Biochemist: The target is translation initiation factor IF-3: MNIIKKGFLMNEEIREKEVRVIAEDGEQLGVIPTSEALKRAEEKELDLVMIAPTGKPPVCKIMNYGKFIYEQTKKDKEAKKKQKVINVKEIRLSATIEEHDIGIKANNARKFLKAEDKVKVTVRFRGREMEHSNVVGNKILKTFLSKVEDVCVVEKPARLEGKNMTMVLAPRK

The starting design is an 81-residue minibinder: GEEEKAEKIKNVYRTYVKDAFEEYKHNFNEEVKEAILRDLLAITHAIAFDIESEEIKEKLKQAAKEMLDEVEEKALAAQNQ

Co-folded model of the target and the binder:
Amino acid sequence: MNIIKKGFLMNEEIREKEVRVIAEDGEQLGVIPTSEALKRAEEKELDLVMIAPTGKPPVCKIMNYGKFIYEQTKKDKEAKKKQKVINVKEIRLSATIEEHDIGIKANNARKFLKAEDKVKVTVRFRGREMEHSNVVGNKILKTFLSKVEDVCVVEKPARLEGKNMTMVLAPRK
Amino acid sequence: GEEEKAEKIKNVYRTYVKDAFEEYKHNFNEEVKEAILRDLLAITHAIAFDIESEEIKEKLKQAAKEMLDEVEEKALAAQNQ
Repeated sequence: MNIIKKGFLMNEEIREKEVRVIAEDGEQLGVIPTSEALKRAEEKELDLVMIAPTGKPPVCKIMNYGKFIYEQTKKDKEAKKKQKVINVKEIRLSATIEEHDIGIKANNARKFLKAEDKVKVTVRFRGREMEHSNVVGNKILKTFLSKVEDVCVVEKPARLEGKNMTMVLAPRK
Repeated sequence: GEEEKAEKIKNVYRTYVKDAFEEYKHNFNEEVKEAILRDLLAITHAIAFDIESEEIKEKLKQAAKEMLDEVEEKALAAQNQ
């Protein structure tokens, strides 16, 4: 669940006539005109940031917003490292691939799928190979899928996008 | 130290929830409650971002949640009058 979806309104974006202001050191300045709050922030080379818009009046803090965002972005990246990451592995096939080599590539996909990774399977067409790309690509990917269908489900069906036909497989529950 | 910063932040919570209660006591619902919670968490993040003690940060979040629960109870009581 996303707790915070949007950034804060700040500086000239603040349209209210009055705001409750918290100074950079955490001291409450009370309810003052927004123009005065902006002036105080400017004098300290800081930003006026609306941190609690639901309040009446809204609550703003005088702060270095760039530093705050930098620190929040850093903490968010560290928290996401602790979450389970579903990796997507790409397996590329030439349009001239022979069935034996399809089997080799499919065995690699099987290993990724058993490891709970998704697999993006791409058939790449070059030059004149594009002439029959839908027929050739679908045949290759159908053969590929037949060799791994016991361990996966098709998340995104095969689609030709430019010179690539791509299918995405997810691990079977 | 950080305990003094935490007390200043709690005072910001108290001022905010007082204002929020007066504004929303007659139309307090889940949407208002969620907005107030977002504001309290945003106050915490914006003011306490330089507090290093995780224990103090957790106590602040808990205090904010308790104050929100109190505002909700008072608002529901006012609506039943």

How does it sit?

Structural biologist: Every complex here is a computed model, so structures and binding outcomes alike are predictions, not measurements. On the binder's first helix, Lys8 and Asp19 form salt bridges with target Glu27 and Arg20. On its second, Asp39 hydrogen-bonds to Thr54 in a target loop, while Ile43, Ala46 and Ile47 gather around Ile51 on a target strand. This is our first baseline, the best design so far, on which replacements are made and judged.

Biochemist: What do Tyr24Trp and Ile47Asp do?

Structural biologist: The modelled interface deteriorates sharply, and the binder cannot be placed reliably. Tyr24 hydrogen-bonds to the target's Thr54 backbone, and Ile47 meets target Ile22, Ile51 and Lys61. Losing that hydroxyl or burying a charge could each be costly.

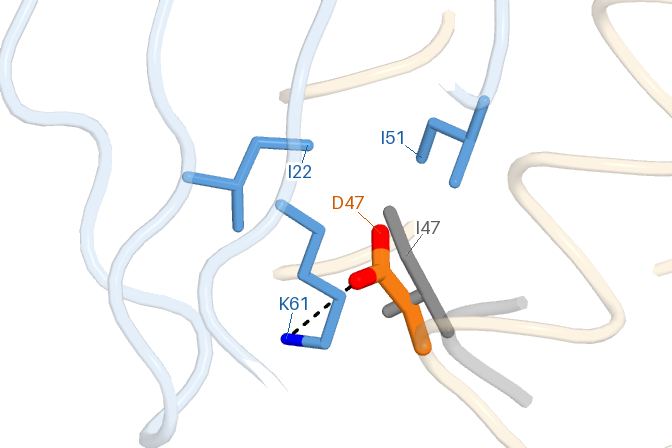
Ile47Asp, with the old side chain gray, the new one orange, and target Ile22, Ile51 and Lys61 blue. These views use one predicted model apiece and draw its polar contacts as dashes; only those that persist from model to model count as bonds in the text.

Biochemist: And Asp39Trp with Ile47Tyr?

Structural biologist: Again the modelled interface deteriorates greatly, leaving no dependable arrangement. Both original residues lie against the target, where large rings may not fit.

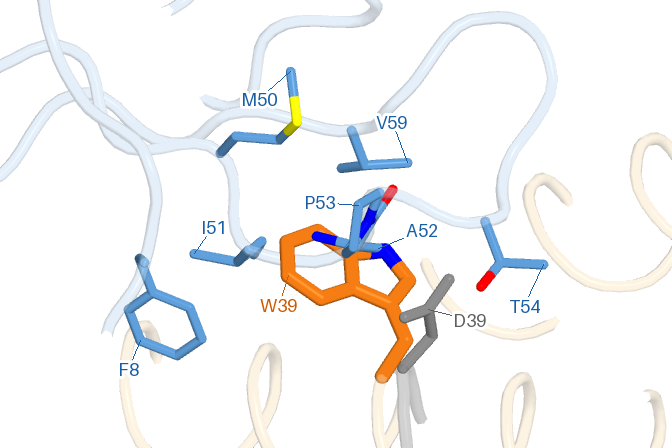
Asp39Trp, overlaid on the baseline pose, with target Ile51, Ala52, Pro53 and Thr54.

Biochemist: How about Val12Ser with Ala42Ile?

Structural biologist: This design's modelled interface deteriorates severely, and its placement is uncertain. On the first helix, Val12 rests against target Ile22 and Gln28; on the second, Ala42 touches target Phe8. Serine offers less nonpolar surface and isoleucine may crowd the ring, but their effects cannot be separated.

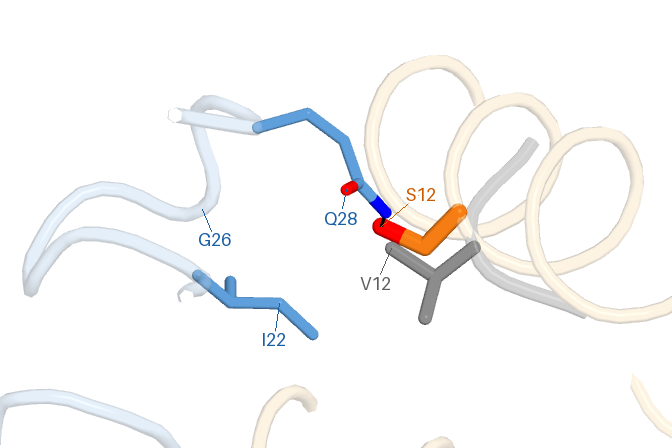
Val12Ser beside target Ile22, Gly26 and Gln28.

Biochemist: What does Asp39Ala do alone?

Structural biologist: The modelled interface deteriorates drastically, with no trustworthy pose. Aspartate hydrogen-bonds to both backbone and side chain of target Thr54. A methyl group cannot, which suggests these bonds anchor the binder.

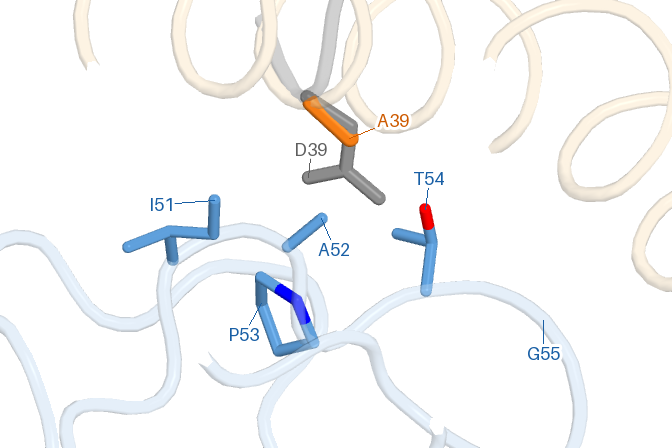
Asp39Ala beside target Ala52, Thr54 and Gly55.

Biochemist: And Ala35Thr with Asp39Phe?

Structural biologist: The modelled interface deteriorates heavily, again without a settled position. Both original second-helix residues touch target Thr54. Phenylalanine removes the same carboxylate as alanine, which probably suffices to explain it.

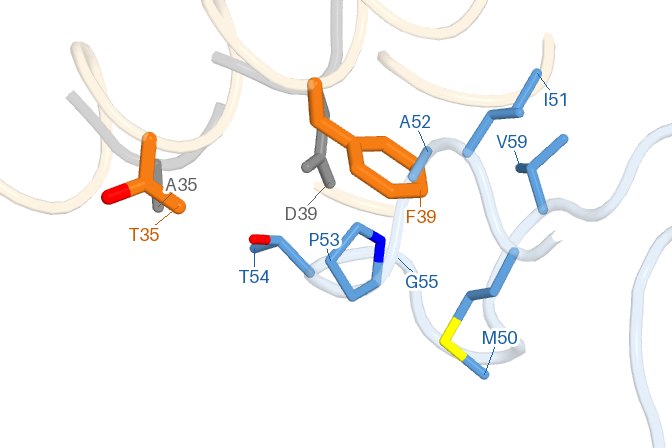
Asp39Phe and Ala35Thr, overlaid on the baseline pose, with target Ala52, Pro53 and Thr54.

Biochemist: What about Ala35His with His45Val?

Structural biologist: The modelled interface holds steady. His35 still meets target Thr54, and Val45, further along the helix, still meets target Phe68. Both sites appear to allow some variety, but the baseline stays.

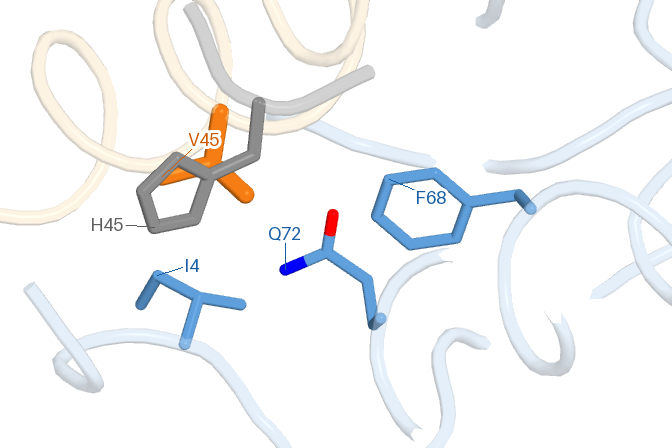
His45Val with target Ile4, Phe68 and Gln72.

Biochemist: How does Thr15Asn fare?

Structural biologist: It leaves the modelled interface essentially unchanged. At this first-helix site, both small polar residues lie against target Arg20 and hydrogen-bond to target Gln28. Threonine stays.

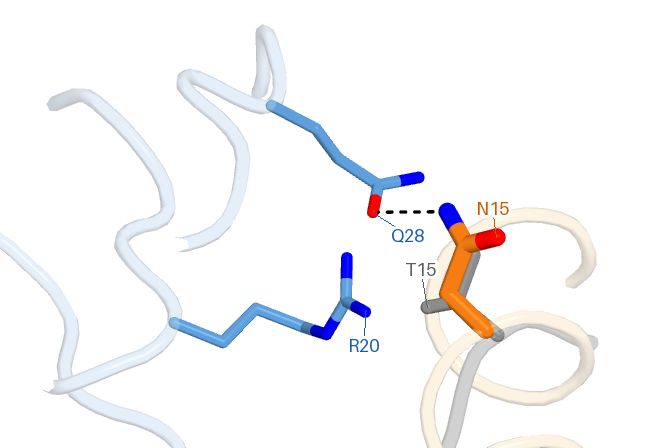
Thr15Asn beside target Arg20 and Gln28.

Biochemist: And Tyr16Asp with His45Met?

Structural biologist: The modelled interface deteriorates badly, and no reliable pose emerges. Binder Tyr16 covers target Ala52 and Gly55, while His45 touches target Phe68. Since position 45 accepts valine, exchanging the tyrosine ring for a short charged group is the likelier cause.

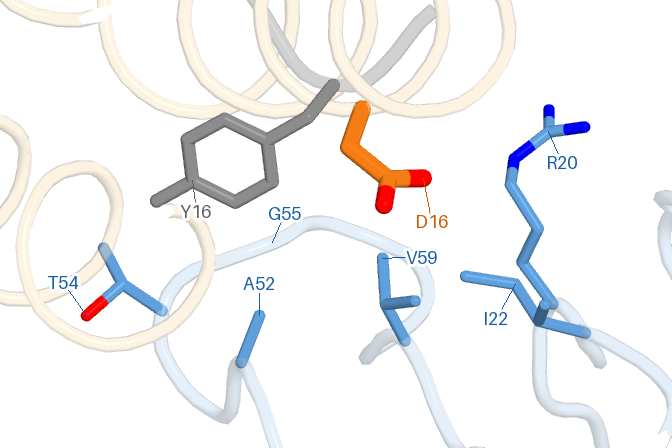
Tyr16Asp, overlaid on the baseline pose, with target Ala52, Gly55 and Val59.

Biochemist: What does Ile47Leu do?

Structural biologist: The modelled interface improves, making this design the baseline. Leucine touches the same target residues, Ile22, Ile51 and Lys61, so the contacts do not explain the gain. Its different branching may suit the patch or the helix better.

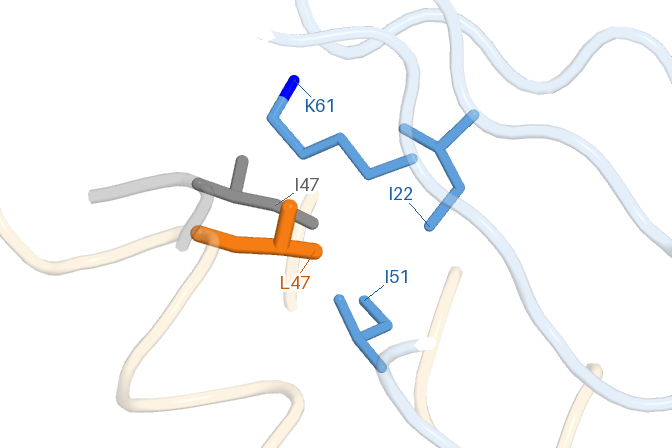
Ile47Leu among target Ile22, Ile51 and Lys61.

Biochemist: What about Asn29Thr with His45Pro?

Structural biologist: The modelled interface deteriorates sharply. Position 29, in a binder loop, makes no lasting target contact either way. Pro45 keeps target Phe68 but loses the hydrogen bond His45 makes to target Gln72 in this baseline. Binder Tyr24 and Ala35 also release target Thr54, perhaps because proline distorts the helix.

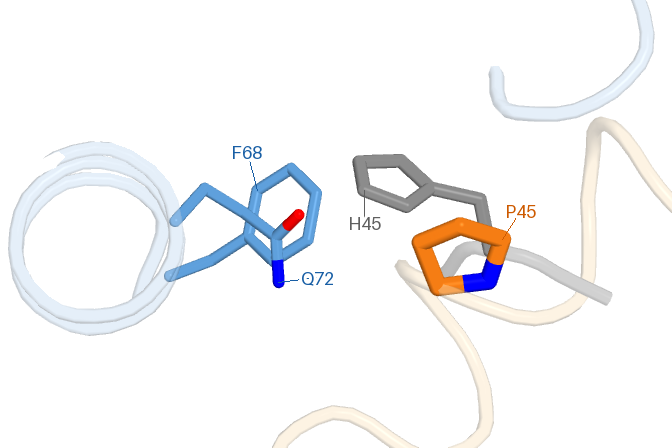
His45Pro beside target Phe68 and Gln72.

Biochemist: And Asp39Thr?

Structural biologist: Here the modelled interface deteriorates greatly. Threonine hydrogen-bonds to target Thr54 and Gly55, as the baseline aspartate does, but the first helix loses contacts, including Lys8's salt bridge to target Glu27. Aspartate's shape or charge seems to matter beyond hydrogen bonding.

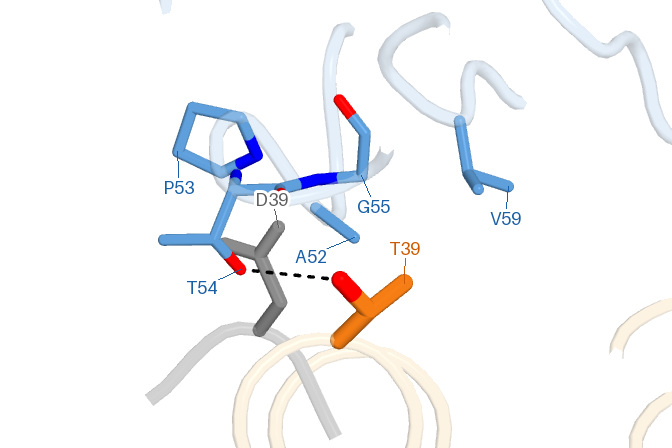
Asp39Thr with target Ala52, Thr54 and Gly55.

Biochemist: How do Tyr16Phe and Phe49His fare?

Structural biologist: The modelled interface is about the same, and neither is kept. Phe16 retains target Ala52 and Gly55 and adds Thr54 and Val59. His49, in the loop after the second helix, loses target Glu71 but keeps Phe68 and a backbone hydrogen bond to target Lys75.

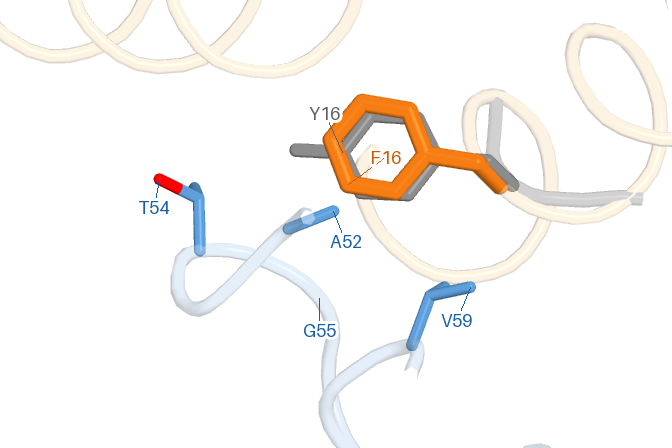
Tyr16Phe beside target Ala52, Thr54, Gly55 and Val59.

Biochemist: And Glu23Ala with His45Leu?

Structural biologist: With this pair the modelled interface improves, and both enter the baseline. Ala23 still touches target Lys56, which binder Tyr24 now reaches too. Leu45 gives up target Gln72 but stays against Phe68. Leucine may suit that aromatic neighbour, and both new residues favor helices, but neither can take the credit alone.

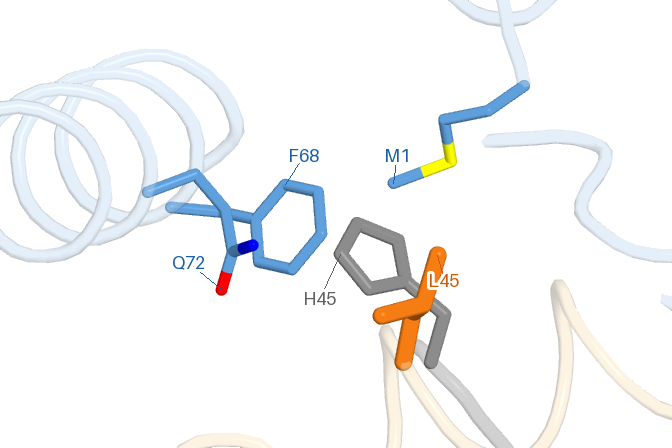
His45Leu with target Met1, Phe68 and Gln72.

Biochemist: What about Asn11His with Asp19Thr?

Structural biologist: The modelled interface deteriorates. His11 preserves a backbone hydrogen bond to target Gln28, whereas Thr19 only grazes target Arg20 and Lys56. The missing salt bridge to Arg20 is the probable cost.

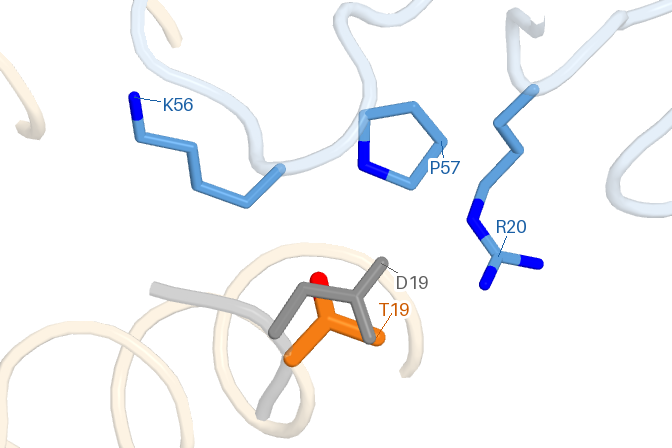
Asp19Thr near target Arg20, Lys56 and Pro57.

Biochemist: What does Ala42Glu do?

Structural biologist: This design's modelled interface also deteriorates. Glutamate still touches target Phe8, though binder Arg38 loses a contact with target Ile3. A carboxylate is probably a poor partner for the nonpolar ring.

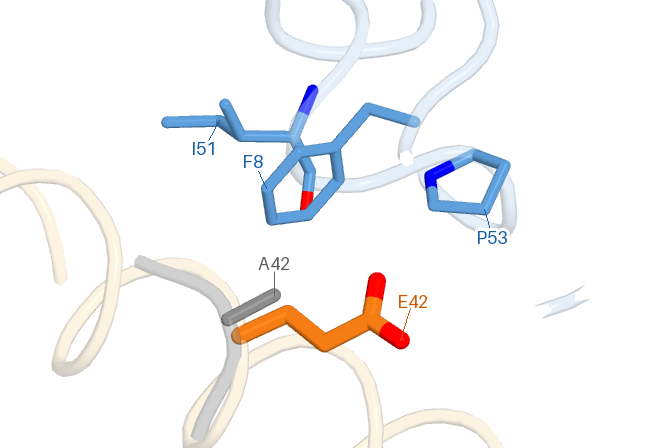
Ala42Glu beside target Phe8, Ile51 and Pro53.

Biochemist: And Tyr16Phe with Asp19Gly?

Structural biologist: Together they make the modelled interface deteriorate. Phe16 keeps target Ala52 and Gly55, but Gly19 merely brushes target Lys56 and forms no bridge to Arg20. Glycine may also loosen the helix.

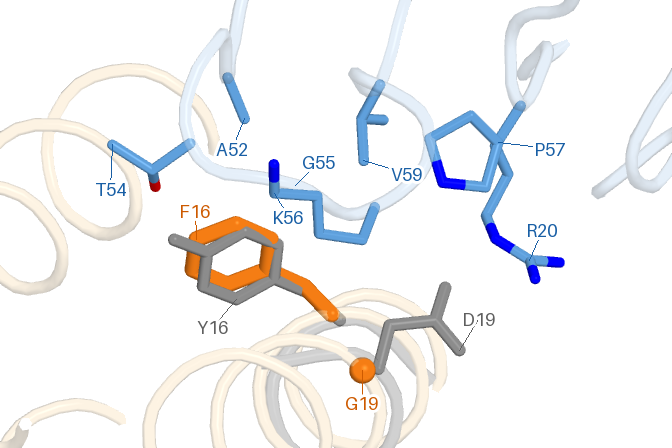
Tyr16Phe and Asp19Gly with target Arg20, Ala52, Gly55 and Lys56.

Biochemist: What about Tyr16Phe alone?

Structural biologist: The modelled interface stays level, so tyrosine remains. The ring still covers target Ala52 and Gly55 and also reaches Thr54 and Val59. The hydroxyl looks dispensable, which points to Asp19Gly as the problem in the previous design.

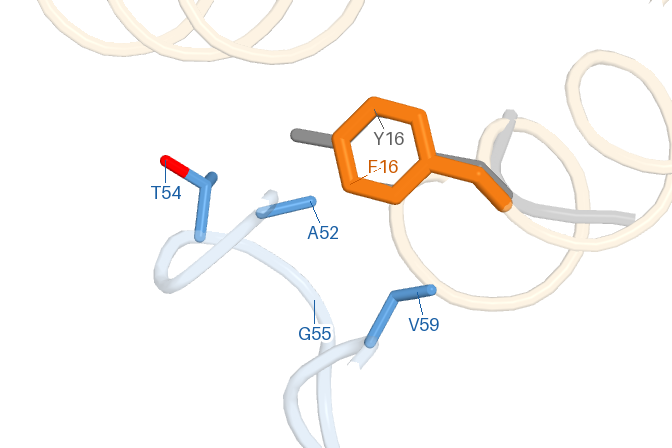
Tyr16Phe with target Ala52, Thr54, Gly55 and Val59.

Biochemist: How do Val17Leu and Ala46Val fare?

Structural biologist: The modelled interface improves, and both are kept. Position 17, on the first helix, has no persistent target contact before or after. Where Ala46 touches only target Ile51, Val46 also reaches target Phe8, Met63 and Phe68. Filling that nonpolar patch plausibly explains the gain, although Leu17 could contribute within the binder.

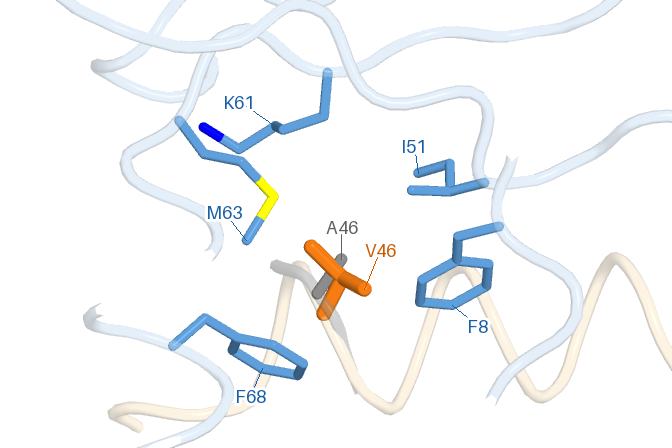
Ala46Val among target Phe8, Ile51, Met63 and Phe68.

Biochemist: Which design is best overall?

Structural biologist: The one carrying Val17Leu, Glu23Ala, His45Leu, Ala46Val and Ile47Leu. Its modelled interface improves greatly on the start and is predicted with confidence.

Its sequence is: GEEEKAEKIKNVYRTYLKDAFEAYKHNFNEEVKEAILRDLLAITLVLAFDIESEEIKEKLKQAAKEMLDEVEEKALAAQNQ

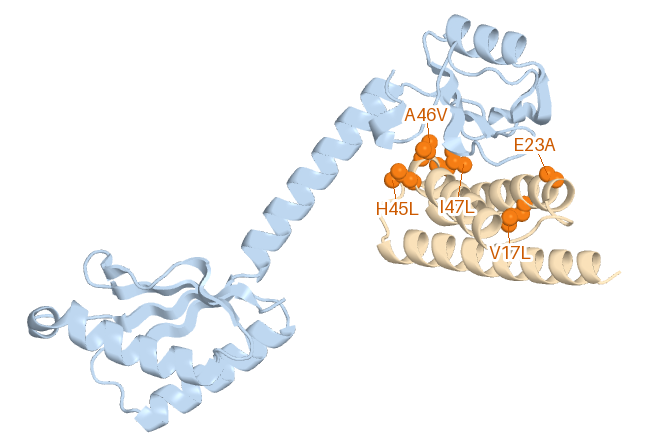
The whole final complex, with the target pale blue, the binder pale orange and side chains that differ from the start as orange spheres.

Biochemist: So what does this target want from a binder?

Structural biologist: The predictions favor two aspartates: Asp39 hydrogen-bonding to the target's Thr54 and Gly55, and Asp19 pairing with target Arg20. They also favor an aromatic ring at binder position 16, either tyrosine or phenylalanine, and accept threonine or asparagine at 15.

The nonpolar surface is best matched by modest hydrophobic side chains: Leu47 against target Ile22 and Lys61 and, judging from paired replacements, Val46 beside target Ile51 and Met63, Leu45 on target Phe68, and Val12 on target Ile22. Alanine suits binder position 42.

The predictions disfavor replacing either aspartate or putting glutamate at 42. Less certainly, since each comes with a second replacement, they also argue against aspartate at 16 or 47, serine at 12, isoleucine at 42 and proline at 45.